The target is the large polyvalent protein-associated domain-containing protein from Helicobacter.

Target sequence: METITITTQGTQNIRDLRSEAHRAIDSILNQKITNKNDGRVAQLSANGRDKILSGEALKKSINNDFSKEEHFKASKHIKELYENSILQKSHQDTKSKDIKQTHRYLADTKINNKEAQVLLTIREVIEHGNRIYSLELQEIRPMPNAKPTPS

Starting minibinder sequence: QRRSRRGRRSREDEDDEEYDRRFRERRRRGPVIVRDEEGDLFLFYPDDLPSMTPFVREEYRRQRQ

All structures and binding effects described here are predicted, and none has been measured.

Q: Binder Phe23 rests against target Asn47, Asp50 and Lys51, while binder Asp36 forms a salt bridge with target Lys32. Would F23Y+D36E hurt predicted binding?

A: Yes, it's predicted to hurt badly. The binder can no longer be placed reliably, and the contacts don't explain why such conservative mutations cost so much.

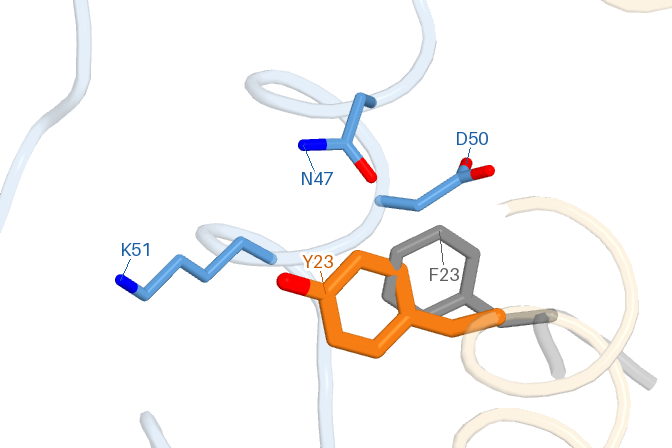
F23Y, with the old side chain gray, the new one orange, and target Asn47, Asp50 and Lys51 blue. In every panel, a dashed line is a polar contact in that particular model; only those that persist from model to model count as bonds in the text.

Q: Binder Asp40 pairs with target Lys32, and binder Leu43 grazes target Gln43, Ser45 and Ile132. Would D40T+L43I disrupt modelled binding?

A: Yes, modelled binding weakens. No dependable complex emerges; losing the charge pair or adding branches near the strand's backbone could be responsible.

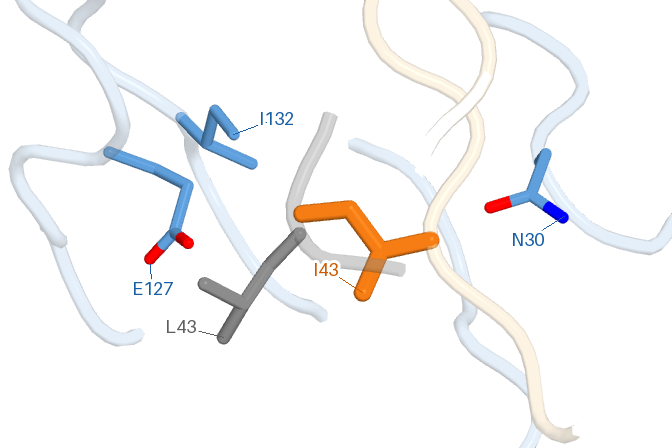
L43I with target Asn30, Glu127 and Ile132.

Q: Binder Phe42 lies against target Asn30 and Gln43; binder Ser51 touches target Leu29 and hydrogen-bonds to Asn30. I only have budget for predicted improvements. Does F42D+S51F qualify?

A: It doesn't; predicted binding goes down. The placement becomes uncertain, perhaps because ring packing and a hydroxyl disappear together.

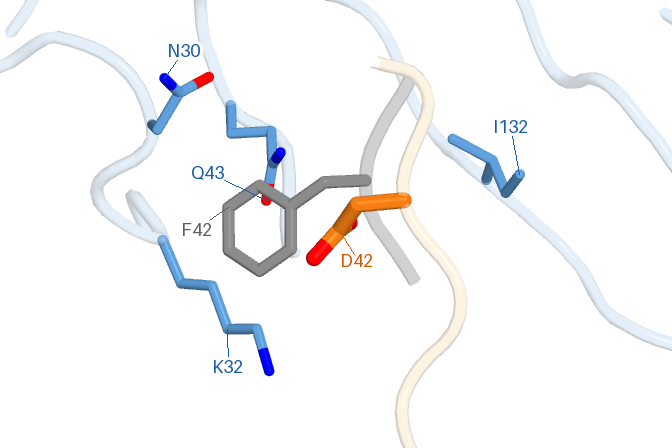
F42D with target Asn30, Lys32, Gln43 and Ile132.

Q: Binder Phe23 contacts target Asn47, Asp50 and Lys51, and binder Asp40 pairs with target Lys32. I'm curious: should F23W+D40F hold the target more firmly?

A: Yes, a firmer hold is predicted, and this becomes the best design so far. Binder Trp23 hydrogen-bonds to target Asn47 and covers Asp50, Lys51 and Ser54. Binder Phe40 trades the salt bridge for packing against target Lys32 and Val41, while binder Arg24 pairs with target Glu56. Tryptophan offers a broad ring with a hydrogen-bond donor, and phenylalanine suits valine and lysine's carbon chain, so either mutation may contribute.

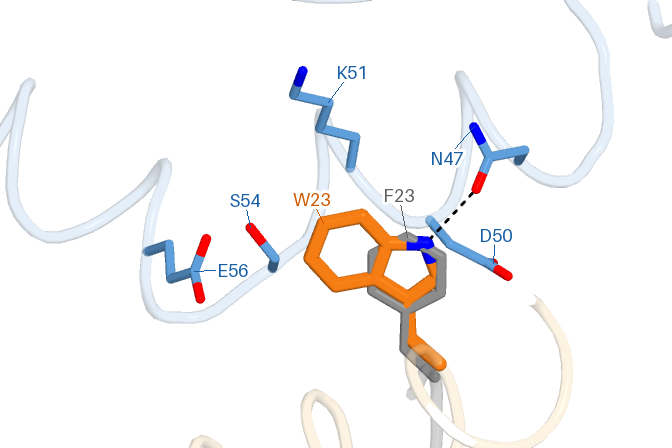
F23W with target Asn47, Asp50, Lys51 and Ser54.

Q: Binder Asp15 forms a salt bridge with target Arg15, and binder Phe42 now touches target Asn30, Lys32 and Gln43. Would D15H+F42H hurt the predicted grip?

A: No, it's expected to help, and both mutations carry forward. Binder His15 lies against target Arg15 and hydrogen-bonds to Arg18; binder His42 still touches target Asn30 and hydrogen-bonds to Gln43. Histidine's combination of packing and polar bonding may suit these sites, outweighing lost salt bridges to target Arg15 and Lys32.

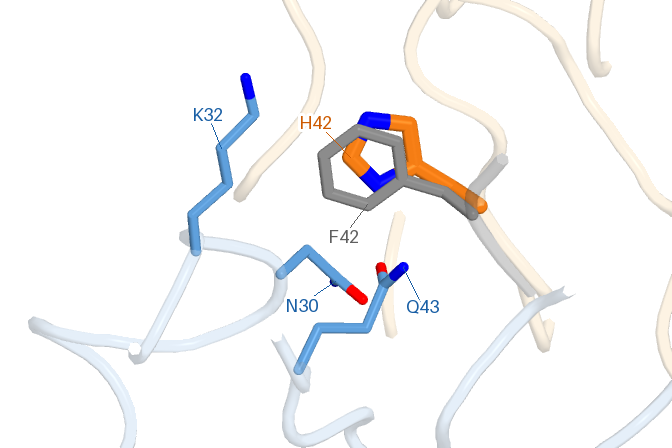
F42H with target Asn30, Lys32 and Gln43.

Q: Binder Arg26 pairs with target Asp50, while binder Leu43 and Phe44 touch target Ile132 and Asn30, respectively. Would R26I+L43I+F44W disrupt computed binding?

A: Yes, severe disruption is predicted. No trustworthy arrangement remains. Isoleucine cannot replace arginine's salt bridge, though the reshaped strand may also fit poorly.

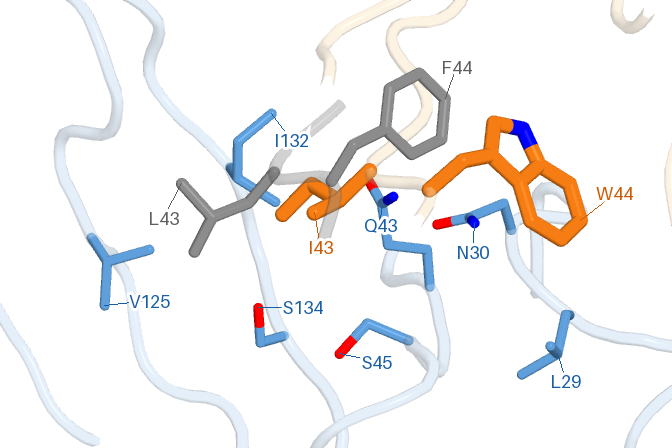
L43I+F44W with target Asn30, Gln43 and Ile132.

Q: Binder Glu12 touches target Ile14 and pairs with Lys68; binder Arg27 just brushes target Asn47. Does E12K+R27W qualify as a predicted improvement?

A: It doesn't; computed binding drops sharply. Binder Trp27 settles against target Asn47, but binder Lys12 hardly reaches target Lys68. Replacing an attraction with like charges is a plausible cause.

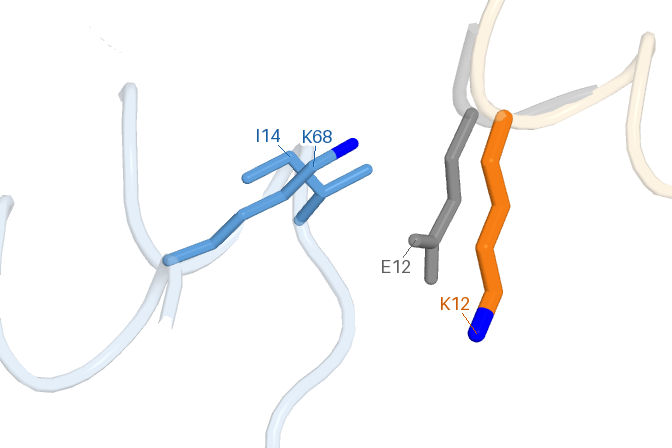
E12K with target Ile14 and Lys68.

Q: Binder Phe40 covers target Lys32, Val41 and Gln43, binder Tyr45 touches target Asn47, and binder Asp48 hydrogen-bonds to target Asn30 and the Ala46 backbone. Is F40E+Y45N+D48T expected to bind more firmly?

A: No, much less firmly in the prediction. The docking is unreliable, possibly because both aromatic surfaces vanish along with the aspartate's hydrogen bonds.

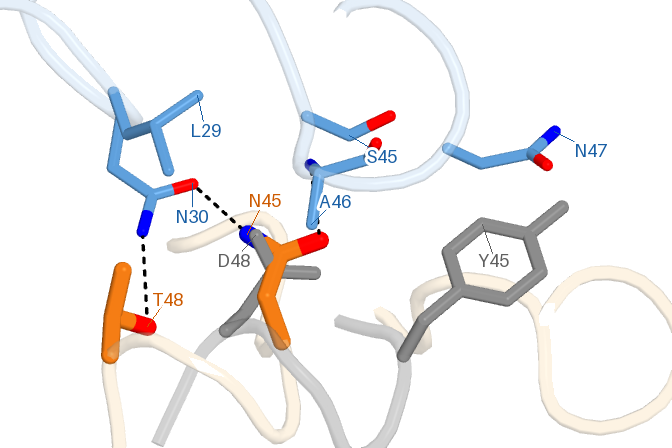
Y45N+D48T with target Asn30, Ala46 and Asn47.

Q: Binder Trp23 hydrogen-bonds to target Asn47 and covers Asp50, Lys51 and Ser54; binder His42 touches target Asn30 and bonds to Gln43. Would W23M+H42N hurt predicted binding?

A: Yes, it's predicted to hurt greatly. Binder Met23 keeps only target Asp50 and Ser54, and binder Asn42 only target Asn30. The smaller side chains lose both hydrogen bonds, which probably contributes.

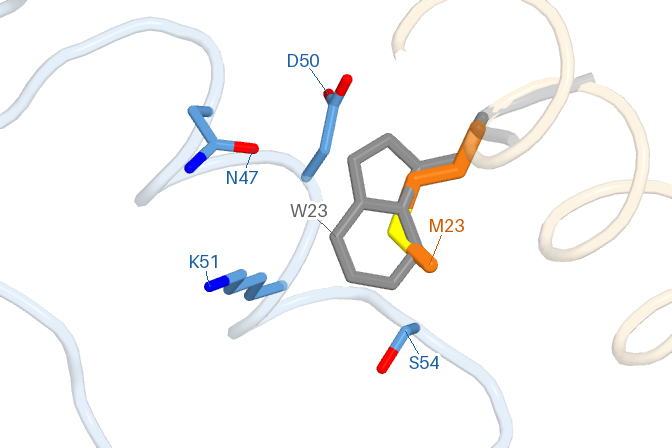
W23M with target Asn47, Asp50, Lys51 and Ser54.

Q: Binder Ile33 sits against target Glu127 and Ile132, while binder Asp48 bonds to target Asn30 and the Ala46 backbone. Would I33L+D48N disrupt modelled binding?

A: Yes, modelled binding suffers heavily. Binder Leu33 keeps the same partners, but Asn48 loses the bond to the target's backbone, and binder His42 loses its bond to target Gln43. A charged carboxylate may accept the backbone hydrogen bond better than an amide does, although D48N isn't tested alone.

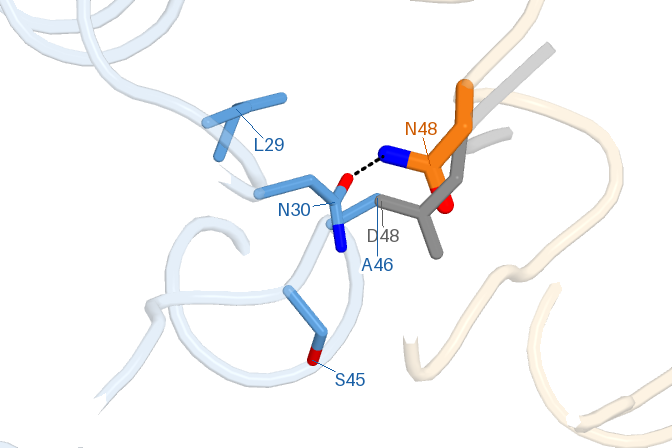
D48N with target Leu29, Asn30, Ser45 and Ala46.

Q: Binder Asp16 pairs with target Arg18 and Lys68, binder Asp20 hydrogen-bonds to the target backbone at Gly55 and Glu56, and binder Ser51 bonds to target Asn30. On predicted binding, does D16R+D20L+S51W merit my budget?

A: It doesn't; predicted binding plunges. No convincing placement is found. Charge repulsion, lost hydrogen bonds and crowding by tryptophan are all possible causes.

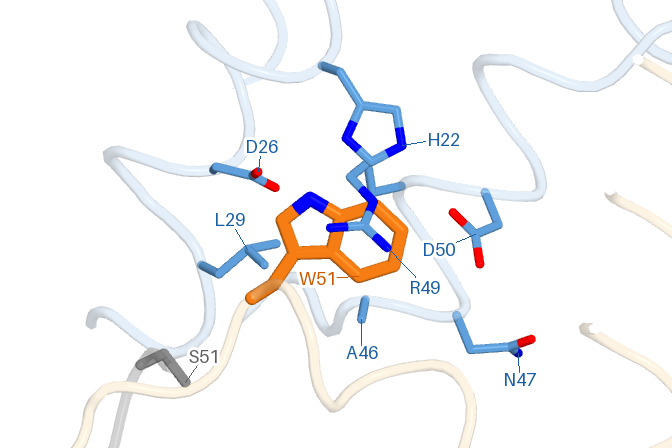
S51W, laid onto the earlier design's pose, with target Leu29, Ala46 and Arg49.

Q: Binder Arg27 skims target Asn47, and binder Phe40 spans target Lys32, Val41 and Gln43. Would R27H+F40L give a firmer predicted hold than the best design so far?

A: No, the predicted hold is looser. Binder His27 rests on target Asn47, but binder Leu40 reaches only target Lys32, suggesting that this patch prefers a broad ring.

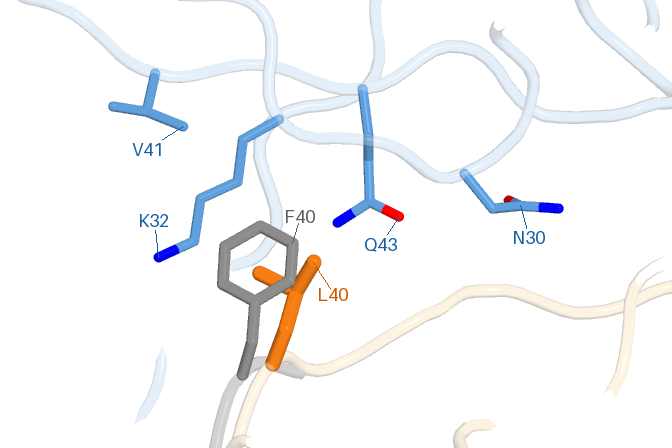
F40L with target Lys32, Val41 and Gln43.

Q: Binder Trp23 bonds to target Asn47 and covers Asp50, Lys51 and Ser54; binder Ile33 contacts target Glu127 and Ile132. Would W23F+I33K hurt computed binding?

A: Yes, it's predicted to hurt. Binder Lys33 adds a salt bridge to target Glu127, but binder Phe23 gives up the hydrogen bond and the contact with target Ser54. This again suggests that tryptophan's size and donor matter.

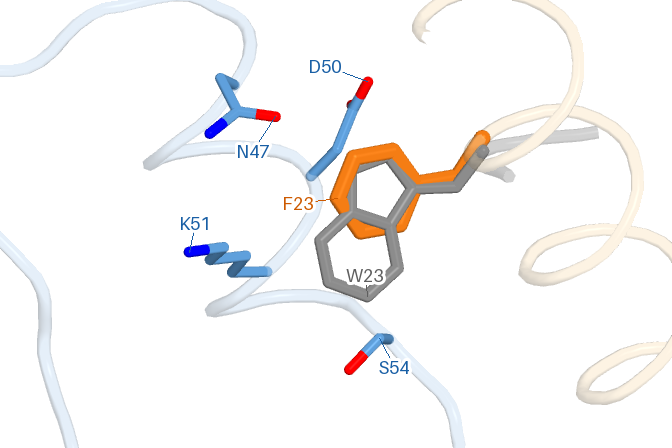
W23F with target Asn47, Asp50, Lys51 and Ser54.

Q: Binder Asp20 bonds to the backbone of target Gly55 and Glu56, despite the latter's negative charge, and binder Leu43 touches target Ile132. Would D20R+L43E disrupt predicted binding?

A: Yes, the predicted loss is large. The complex is too uncertain to read. Backbone bonding may matter more than relieving the repulsion, and glutamate probably suits a nonpolar neighbor poorly.

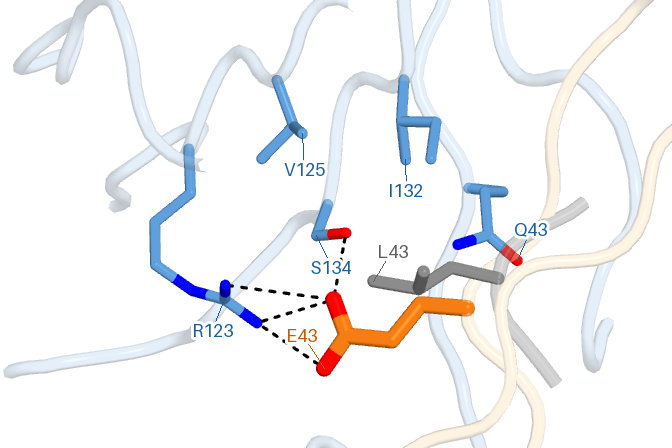
L43E with target Gln43, Val125 and Ile132.

Q: Binder Tyr19 nestles among target Arg18, Leu53 and Ser54 and hydrogen-bonds to His22 and Asp50. Binder Arg26 pairs with target Asp50, and binder Leu41 contacts target Asn130 and Ile132. Does Y19R+R26M+L41T qualify as a predicted gain?

A: It doesn't; expected binding falls steeply. The binder has no reliable position, plausibly because its first helix and second strand lose support together.

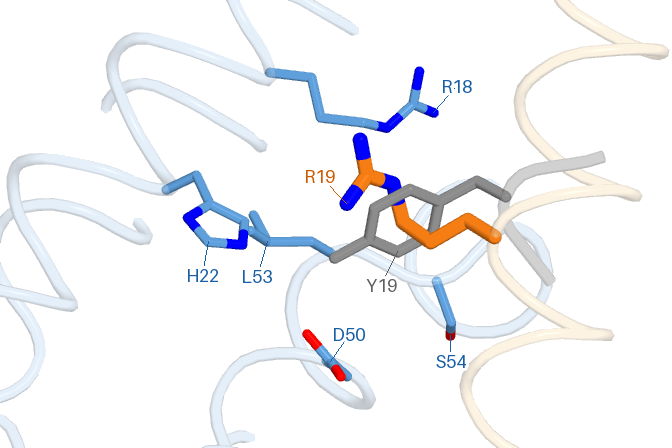
Y19R with target Arg18, His22, Asp50 and Leu53.

Q: Binder Glu12 contacts target Ile14 and pairs with Lys68, whereas binder Pro50 has no consistent target partner. I wonder, is E12W+P50E predicted to hold more firmly?

A: No, a far weaker hold is predicted. Binder Trp12 lies against target Lys68 without a salt bridge, and binder Glu50 finds no lasting contact. The missing charge pair may matter, as with E12K, though replacing proline could also alter the binder's second helix.

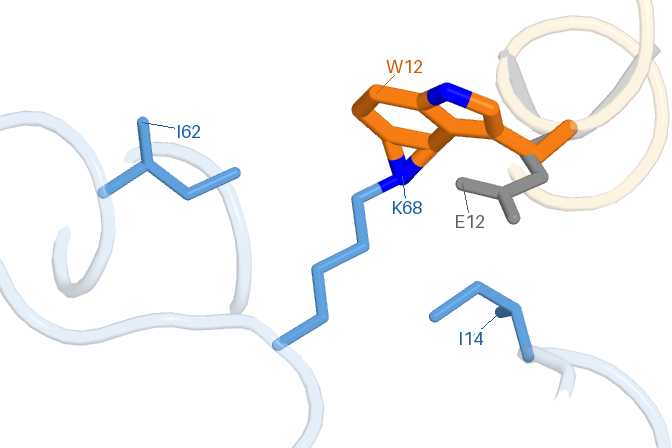
E12W with target Ile14, Ile62 and Lys68.

Q: Binder Glu12 pairs with target Lys68, while binder Tyr19 and Trp23 both cover target Asp50 and Ser54. Would E12D+Y19T+W23Q hurt modelled binding?

A: Yes, it's predicted to hurt severely. No credible docking survives. Removing both rings probably strips much of the first helix's packing, and the shorter acid may reach less well.

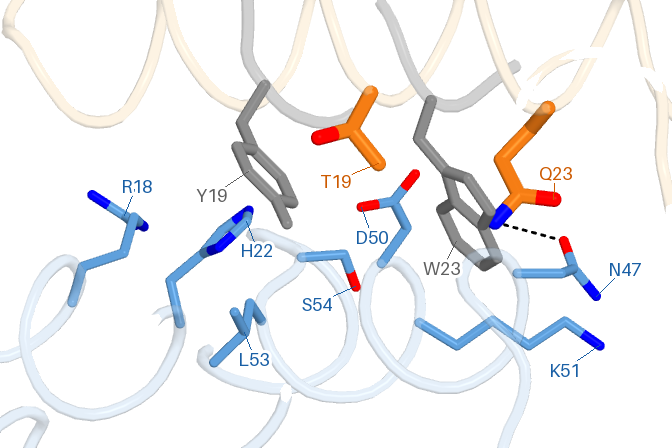
Y19T+W23Q with target His22, Asn47, Asp50 and Ser54.

Q: Binder Asp47 pairs with target Arg49 but lies near the like-charged Asp50; binder Asp48 bonds to target Asn30 and the Ala46 backbone. Would D47R+D48E disrupt predicted binding?

A: Yes, major disruption is predicted. The new contacts are uncertain, but arginine could repel target Arg49, and glutamate may be too long for the backbone bond.

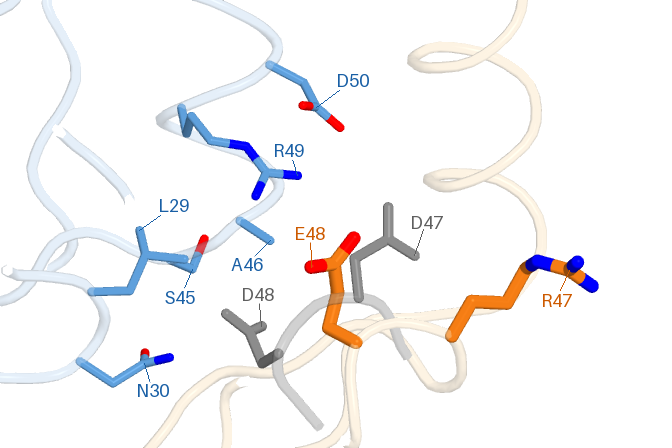
D47R+D48E, laid onto the earlier design's pose, with target Asn30, Ala46, Arg49 and Asp50.

Q: Binder Asp16 pairs with target Arg18 and Lys68 and touches Gly55, binder Glu38 grazes target Lys32, and binder Phe44 rests on target Asn30. If I fund only predicted gains, does D16N+E38Q+F44L qualify?

A: It qualifies; predicted binding rises greatly, and all three mutations are kept. Binder Asn16 hydrogen-bonds to target Arg18 and still touches Gly55, while binder Gln38 and Leu44 make little or no contact. Elsewhere, binder Glu12 and His15 gain packing on target Lys68 and Ile14, respectively, and binder Arg27 bonds to the backbone of target Ala46. The first helix may seat better, but the mutated residues' own contacts don't explain the gain.

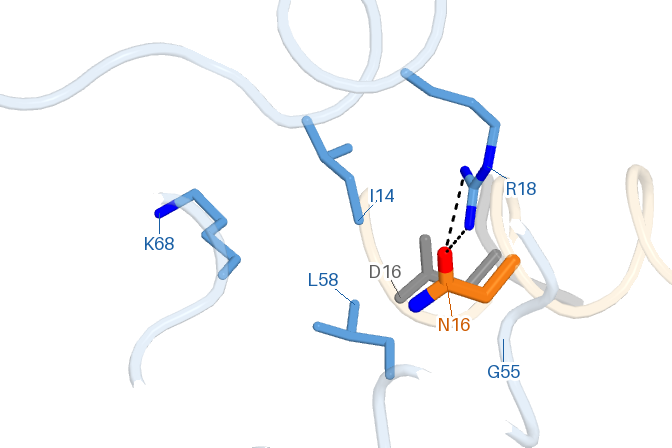
D16N with target Ile14, Arg18, Gly55 and Lys68.

The best design overall carries D15H+D16N+F23W+E38Q+D40F+F42H+F44L and is predicted to bind far better than the starting design.

Final sequence: QRRSRRGRRSREDEHNEEYDRRWRERRRRGPVIVRDEQGFLHLLYPDDLPSMTPFVREEYRRQRQ

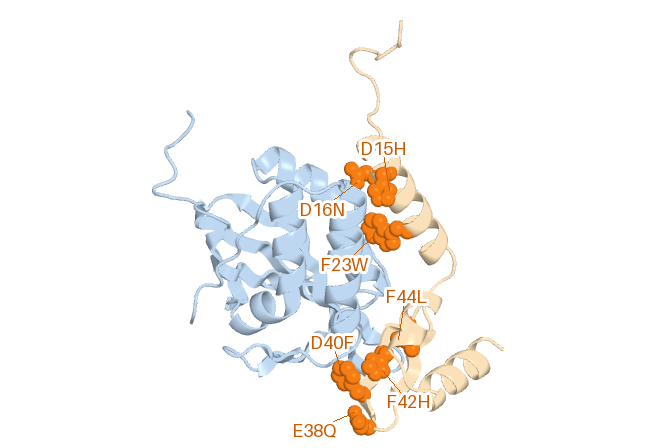
The whole final complex, with the target pale blue, the binder pale orange, and side chains that differ from the start as orange spheres.

The predictions favor a binder whose rings combine packing with hydrogen bonding, although every variant changes several residues, so individual preferences remain inferences. On the binder's first helix, that means Tyr19 and Trp23 over target Asp50 and Ser54, and binder His15 beside target Arg18. On its strands, they favor aromatic Phe40 over target Lys32 and Val41, binder His42 bonding to target Gln43, and nonpolar binder Ile33, Leu41 and Leu43 around target Ile132.

They also favor short acids, binder Asp20 and Asp48, against the target's backbone, and salt bridges from binder Glu12, Arg26 and Asp47 to target Lys68, Asp50 and Arg49, respectively. Other charge pairs look dispensable: neutral asparagine serves at binder position 16, and the final design has no salt bridge to target Lys32. The predictions argue against shrinking the rings at binder positions 19, 23 and 40, reversing the interface acids' charges, placing acids at binder positions 40, 42 or 43, and altering binder Asp48, even conservatively.